# A nanobody on the helix and strand face of a Dabb family protein

## The covered surface

The surface covered by the binder combined a greasy stretch of helix with the exposed edge of a neighbouring strand. It belonged to a Dabb family protein from Candidatus Egerieicola; the binder was a nanobody. Every structure and every binding effect described here was computed, and none was measured.

Target sequence: MVQHFLLWRFTDEIRAGDTAPYLEQIADSVATLSQIPQVLSAGIRPLLPGGEWDFLFCVTVQDITQIPVYQNHPLHQAHQKRCQDWLVKRTAFDVQVLDNE

Starting binder sequence: QVQLQESGGGLVQAGESLRLSCAASGGTSNLIIMGWFRQAPGKEREFVASIAVKDKKSYAMDFVKGRFTISRDNSKNTLYLQMNSLKPEDTAVYYCAAISPGDRDDYGDEFRYWGQGTQVTVSS

A model of the two together, with the target as the first chain:
């Protein structure tokens, strides 16, 4: 199994205020991705304040070829449209899930 | 920087086959995934198939499953799309694309590198 991680940053306007309502809406939106057949799990974790990034997104898929599959699924496109105006920056990395995990 | 160049497009009749090629050059050692997209006139670009560069596992979307096969030749750094049983609905510009690790500071495509496209036209 592979996990696709993204770190995301909110707009400066959102960061200057209360981020909790946005995090709640993003978590709800990310939960809809579990309806995509290739998505084994999906979720977010807010980061502690003081850094460059605001939350971590994780999606689990069977193998790396399925990352583009979930990303181009209509449910993922709907998720992006719901959240895109809130976000300005991302970085991505993929990890191998080890057998002893 | 990676450069991608598609070839092999053309005009064919329904039921015929084509093989598209995508030559990759430049810093290709960091590529993780390569894939094919297509865009018909007046429509949004859609994902067709992907292949993992390292272990060659592949996936194709259901609308082309059984007809299209993605493959890669490691020795030539070349990606292929074998397209069989072509239908008029397959008419589109076909794009080769690739993913490498790295930061993105916009909401653009996760595929960083794109070819110029090759036209495939399937007449009835």

Numbering is sequential along each chain. In the starting model, the binder's I32 and I33 (CDR1) lay against the target's I64, with I33 also reaching P68. In CDR2, the S50 side chain hydrogen-bonded to the backbone of T65, K57 sat against D63, and Y59 touched V69 and hydrogen-bonded to Q38. CDR3 ran beside the target's R90 and T91, while its Y107 lay among W8, Q80, Q84 and L87.

Each variant was compared with the parent sequence, the best design so far. A variant predicted to bind better became the next parent; otherwise the parent was kept.

## CDR2 and the middle of CDR3

Mutation: S58R, Y107F, D109E. Predicted binding call: weakened relative to the parent sequence. S58 and D109 had made only slight contact with the target's T65 and R90, whereas Y107 was well buried among W8, Q80, Q84 and L87. F107 kept the ring and E109 the negative charge. The variant's pose was not reliable, and the old contacts did not show which edit mattered.

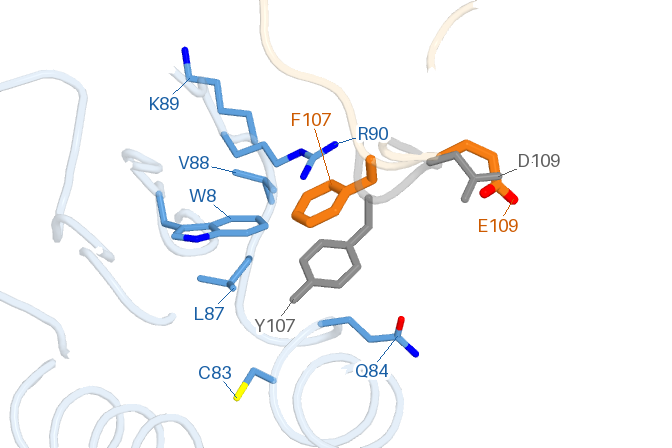
Close-up of Y107F and D109E near target residues W8, Q84, L87 and R90, with the old side chains in gray, the new ones in orange and the target's residues in blue. Throughout, dashed lines are the polar contacts of just the one model drawn; the description keeps to bonds found in a majority of the models.

The next variant carried A52S, S58L, D103Y and Y107L. It was predicted to hurt binding to the target badly. In the parent, D103 hydrogen-bonded to the target's T91, and A52 brushed I64 and T65. No trustworthy new contacts emerged. Bulky, aromatic Y103 may have fitted less well beside T91 than the small acid, though the other edits could equally have contributed.

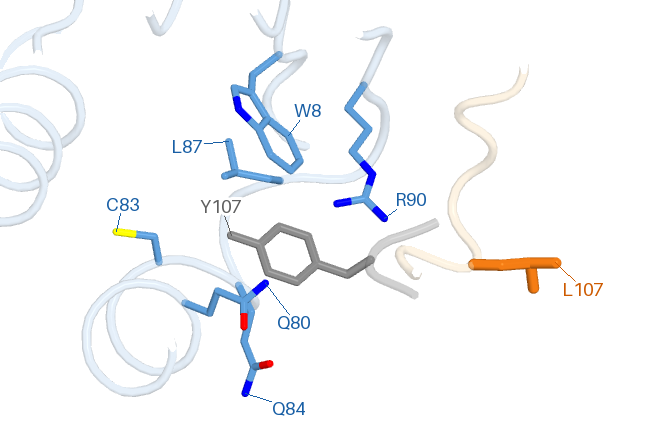
Close-up of Y107L, laid onto the earlier design's pose, with target residues W8, Q80, Q84 and L87.

When it came to I32R, S58H, Y59V and Y107T, predicted binding to the target got worse. I32 had rested on the target's I64, and Y59 had contacted V69 and Q38. The model could not settle the variant's position. One plausible contributor was R32, which brought a positive charge to a spot where a greasy side chain had met greasy I64.

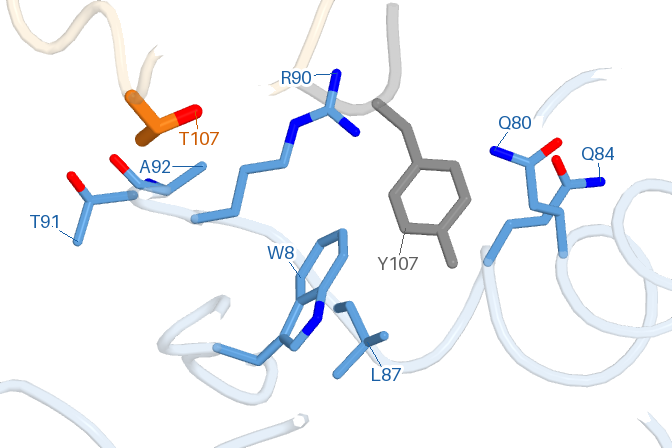
Close-up of Y107T, laid onto the earlier design's pose, with target residues W8, Q80, Q84 and L87.

## The CDR1 core and the CDR3 strand contacts

Tagged I33L, S58R and D109V, the binder was predicted to bind the target about as before. L33 kept I64 and P68 and added T65; R58 still only grazed T65. V109 met the target's I64, I67 and D94, and its backbone hydrogen-bonded to Q71 and D94. The pose shifted, however, and D103 lost T91 while R104 lost its backbone pairing with R90. New greasy contacts may have offset those polar losses. The parent sequence was kept.

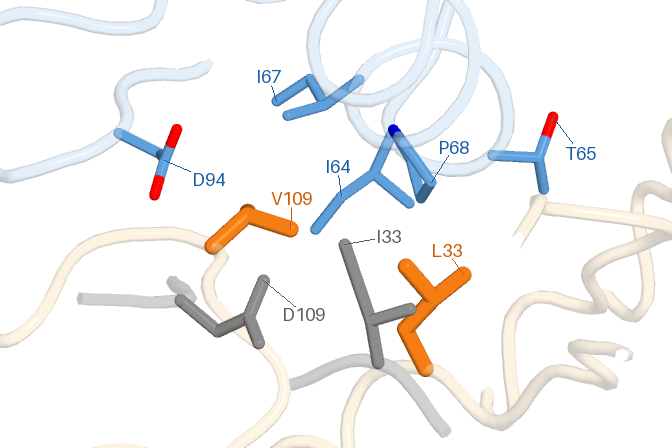
Close-up of I33L and D109V with target residues I64, T65, I67, P68 and D94.

Adding D103E, R104K and F111P to the binder was predicted to make binding weaker. D103 had bonded to the target's T91, R104 had paired through its backbone with R90, and F111 had covered P68. E103 and K104 preserved charge, but P111 removed an aromatic ring, a possible reason for the loss. The variant's own contacts could not be read with confidence.

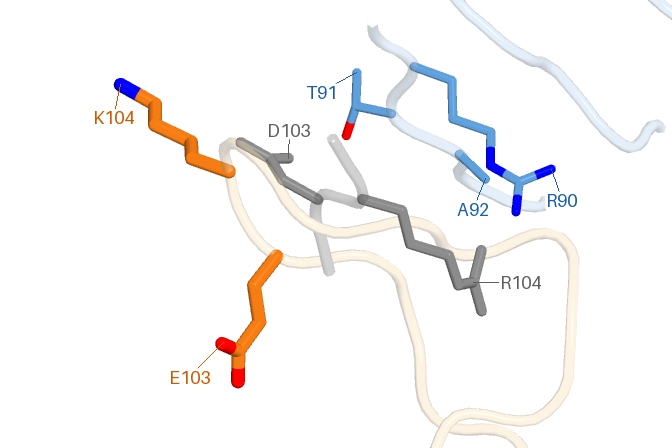
Close-up of D103E and R104K, laid onto the earlier design's pose, with target residues R90, T91 and A92.

With I33P and A52G in place, the binder appeared, by prediction, to underperform the parent sequence by a wide margin. I33 had filled space against the target's I64 and P68, next to A52's lighter contact with I64 and T65. Proline is smaller and stiffens the backbone, so P33 may have disrupted this greasy contact. No dependable pose was available to check that.

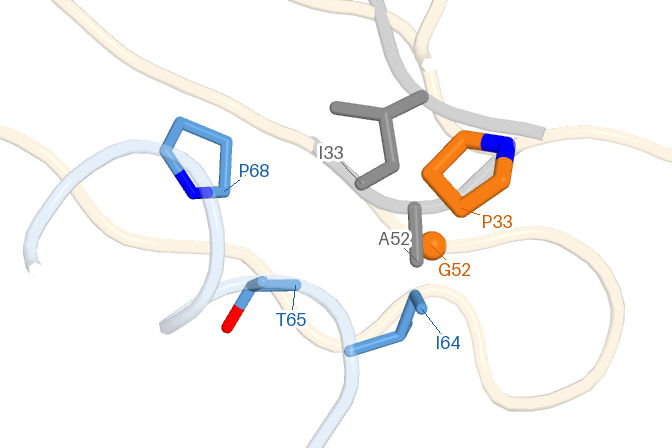
Close-up of I33P and A52G with target residues I64, T65 and P68.

Mutation: G102N, D109R. Predicted binding call: weakened relative to the parent sequence. Both positions had touched the target only lightly, G102 at T91 and A92 and D109 at R90. R109 replaced a negative charge with a positive one near the target's own arginine, so repulsion may have contributed. The modelled placement was too uncertain to confirm it.

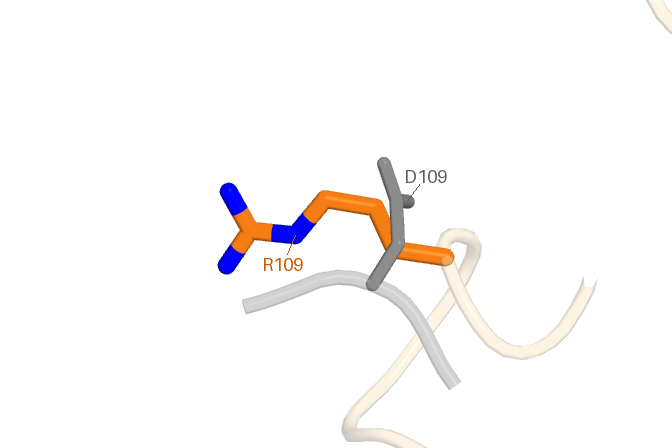
Close-up of D109R, with no target residue close enough to be drawn.

## CDR2 and CDR3 together

The next variant combined Y59D, D103A, R104D and G108F. It was predicted to hurt binding to the target. D59 still touched V69 and gained Q66, but lost the hydrogen bond to Q38. A103 and D104 made no steady contact, and F108 met D94 in place of G108's backbone bond to R90. The pose moved, pulling Y107 off W8, Q80 and Q84. Putting a charge instead of an aromatic ring beside greasy V69 may have contributed.

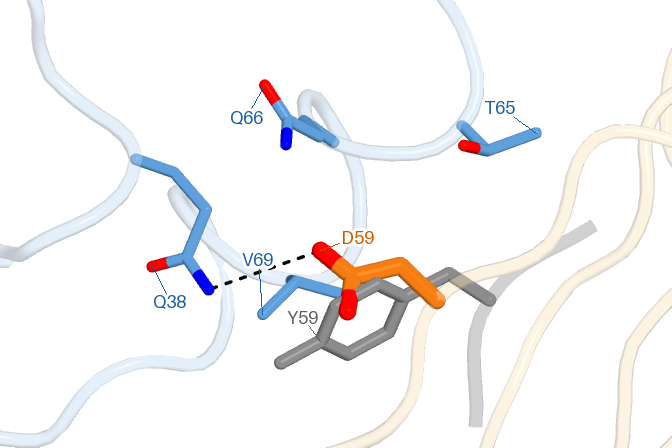
Close-up of Y59D with target residues Q38, T65, Q66 and V69.

When it came to I33M, K57Q, R104Q and G108Q, predicted binding to the target got worse. K57 had sat against the target's D63, I33 against I64 and P68, and R104 and G108 along R90. Q57 lacked the positive charge that suits acidic D63, which may explain part of the drop. What the new side chains touched remained unclear.

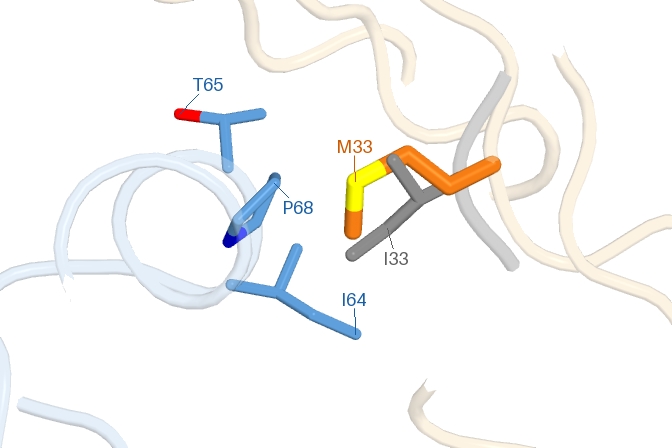
Close-up of I33M with target residues I64, T65 and P68.

Tagged S50I and Y59S, the binder was predicted to bind the target far less readily. The S50 side chain had hydrogen-bonded to the backbone of T65, and Y59 had reached Q38 and V69. Isoleucine cannot make a side-chain hydrogen bond, so I50 probably gave up the link to T65. S59 also lacked tyrosine's ring, and the two effects could not be separated.

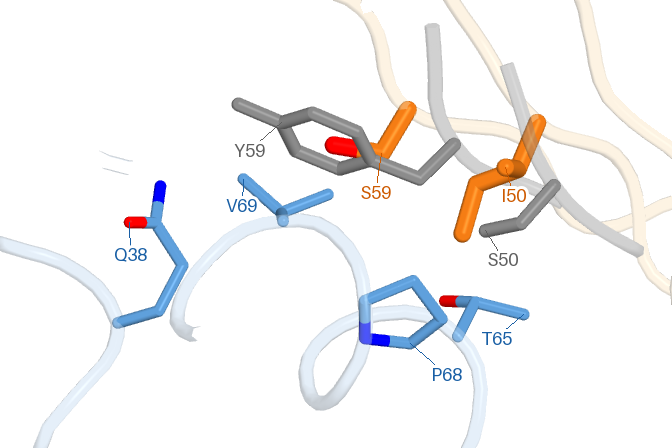
Close-up of S50I and Y59S with target residues Q38, T65, P68 and V69.

Adding S50T, A52L and K57R to the binder was predicted to make binding much weaker. These residues faced the target's T65, I64 and D63. T50 retained a hydroxyl and R57 a positive charge, so loss of either feature could not explain the result. Extra bulk at L52 was a possible cause, but the uncertain pose left this open.

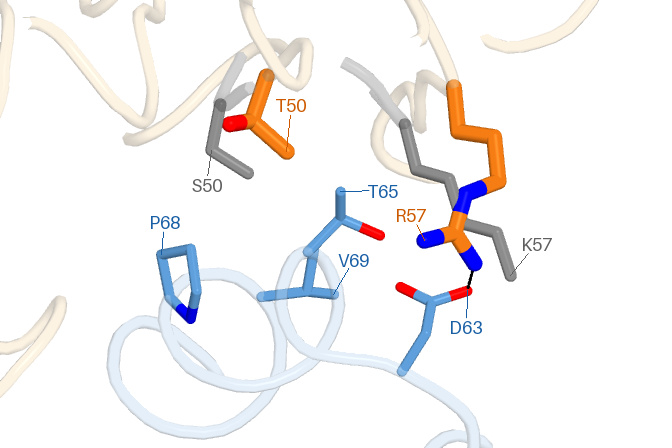
Close-up of S50T and K57R with target residues D63, T65, P68 and V69.

With G102W, R104V, D106E and Y107F in place, the binder appeared, by prediction, to underperform the parent sequence. G102 and D106 had made light contact along the target's strand, while R104 paired with R90 and Y107 lay near W8 and L87. V104 removed a positive charge close to R90, which might have been expected to help. The contacts therefore offered no clear explanation.

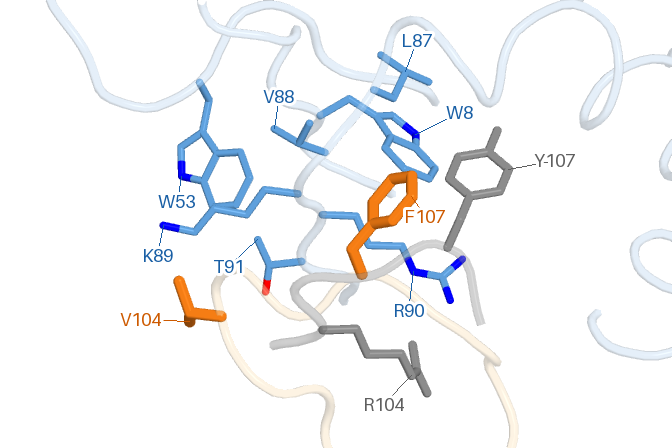
Close-up of R104V and Y107F, laid onto the earlier design's pose, with target residues W8, L87, R90 and T91.

## CDR1 and the two ends of CDR3

Mutation: I33L, R112Y. Predicted binding call: improved relative to the parent sequence. L33 held I64 and P68 and added the target's T65, while M61 gained V69. Position 112 had no steady contact before or after. D103 lost T91, and R104 lost its backbone bond to R90. Leucine's fit on the greasy helix may have helped, but I33L had also appeared in the variant predicted to be unchanged. This variant became the parent sequence.

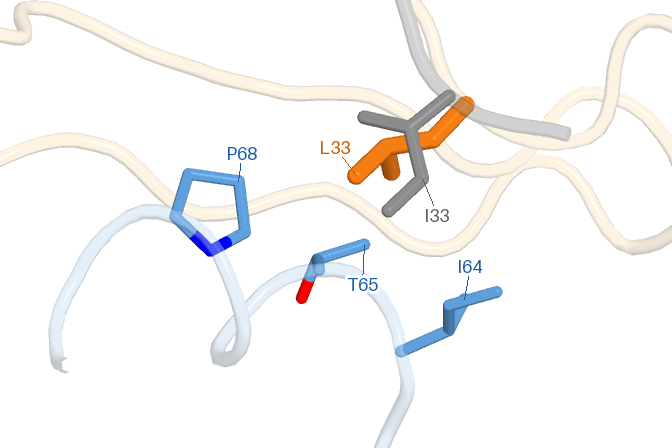
Close-up of I33L with target residues I64, T65 and P68.

The next variant carried I32S, I99Y, P101S and Y107L. It was predicted to help binding to the target greatly. I99 and P101 had made no steady contact; Y99 now hydrogen-bonded to H4 and D94 and lay on I67, and S101 hydrogen-bonded to D94. S32 kept only a light touch on I64. By this stage Y107 had merely grazed R90, and L107 touched nothing steadily. The new polar partners for H4 and D94 probably contributed. This variant became the parent sequence.

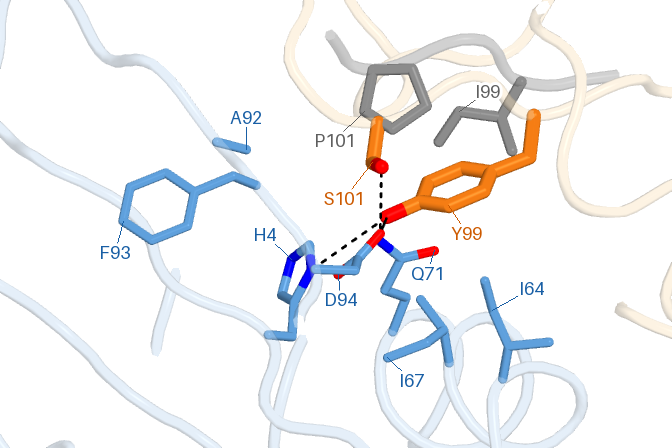
Close-up of I99Y and P101S with target residues H4, I67, A92 and D94.

When it came to S32L, S50Y, Y99R and R104N, predicted binding to the target got much worse. Y99 had joined H4, I67 and D94, and S50 had bonded to the backbone of T65. R99 carried a charge opposite to D94's but gave up the aromatic ring that had covered I67, a possible cause. The model gave no firm view of the replacement contacts.

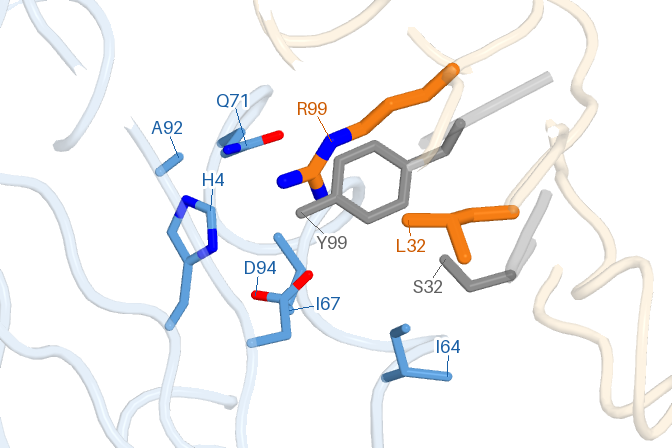
Close-up of S32L and Y99R with target residues H4, I64, I67 and D94.

Tagged L33A, S50D, S101R and G108Y, the binder was predicted to bind the target far less readily. A33 lost I64, T65 and P68; D50 touched T65 without the former hydrogen bond; R101 only grazed D94; and Y108 only grazed Q84. F47, M61 and F111 also lost contacts. Alanine was probably too small to replace leucine on the helix, though the other edits may have added to the damage.

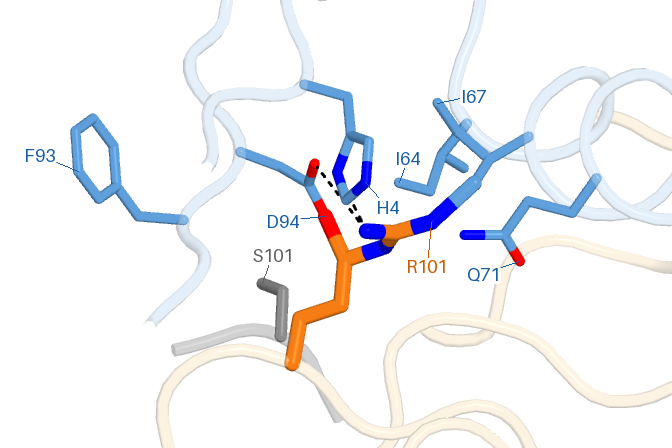
Close-up of S101R with target residues H4, I67, Q71 and D94.

## CDR2 and the strand side of CDR3

Adding K57S and E110Y to the binder was predicted to make binding much weaker. S57 only skimmed D63 and T65. Y110 met H4, I67 and Q71 and hydrogen-bonded to D94, but E110's salt bridge with R90 and bond to Q80 disappeared, and Y99 lost H4 and I67. The missing positive charge opposite D63 may have contributed.

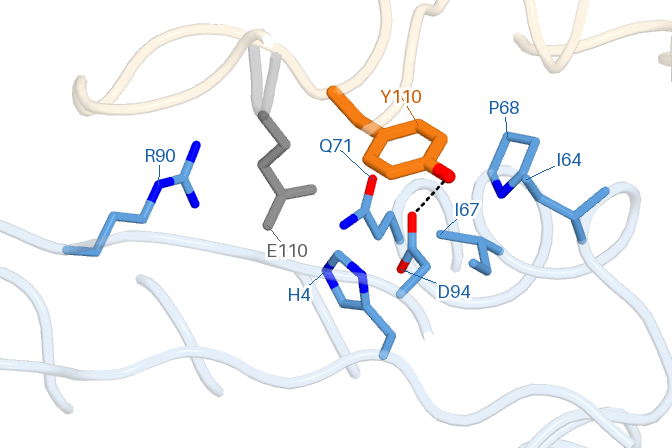
Close-up of E110Y with target residues H4, I67, Q71, R90 and D94.

With L31I, G102Y and D103Q in place, the binder appeared, by prediction, to outbind the parent sequence. The Q103 side chain hydrogen-bonded to the target's R90, and its backbone bonded to T91 and A92. S101 and D105 gained backbone pairing with D94 and R90. Y102 made only light contact, I31 none that was steady, and E110 lost Q71, Q80 and R90. Fuller backbone pairing along the strand may have outweighed those losses. This variant became the parent sequence.

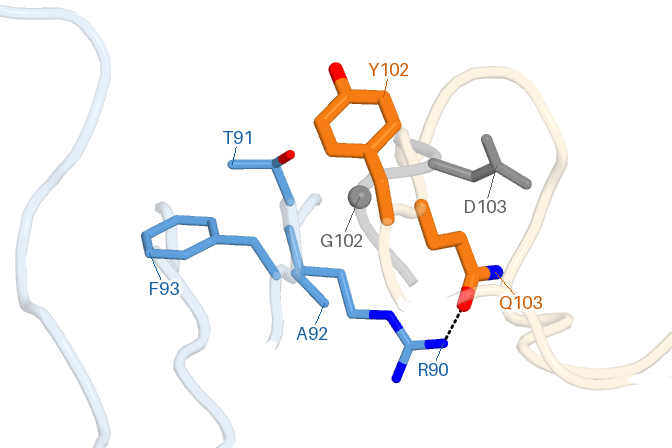
Close-up of G102Y and D103Q with target residues R90, T91, A92 and F93.

That last variant was the overall best, with predicted binding far better than the starting design's.

Final binder sequence: QVQLQESGGGLVQAGESLRLSCAASGGTSNISLMGWFRQAPGKEREFVASIAVKDKKSYAMDFVKGRFTISRDNSKNTLYLQMNSLKPEDTAVYYCAAYSSYQRDDLGDEFYYWGQGTQVTVSS

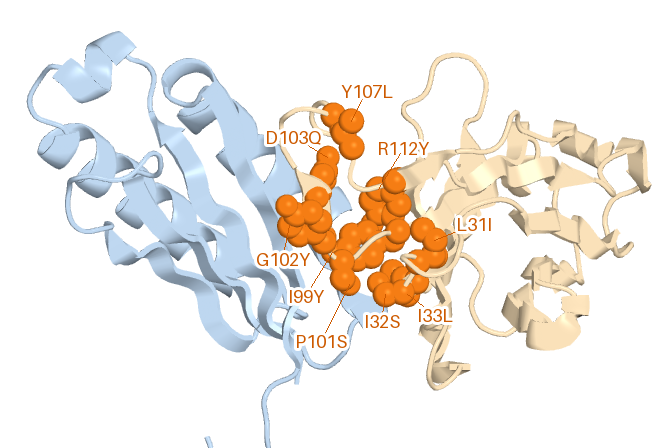
The whole final complex, with the target in pale blue, the binder in pale orange and the side chains that differ from the start as orange spheres.

## What this target wants from a binder

The predictions favor a greasy anchor on the target's helix and a polar, well-paired CDR3 along its strand. Edits always came in groups, so these lessons are tendencies rather than isolated effects.

On the helix, position 33 favors leucine against I64, T65 and P68; proline, methionine and alanine appeared only in weaker variants. Position 50 favors serine, whose side chain bonds to T65's backbone, and every replacement tried there accompanied a loss. K57 suits acidic D63, although arginine also appeared in a losing group, so charge alone may not suffice. Y59 favors its aromatic ring against Q66 and V69.

On the strand side, position 99 favors tyrosine, which serves H4, I67 and D94 together. Position 101 favors a small polar serine beside D94, and position 103 favors glutamine near R90. F111 offers an aromatic surface to H4, R90 and A92, while Y112 hydrogen-bonds to Q71 in the final model.

The predictions advise against proline or a shortened side chain at 33, loss of the ring at 59 or 99, and added positive charge near R90. R104 is a caution to that last point: every replacement tried there came in a losing group. Position 107 depends on its surroundings, since leucine appeared in both a losing and a winning variant.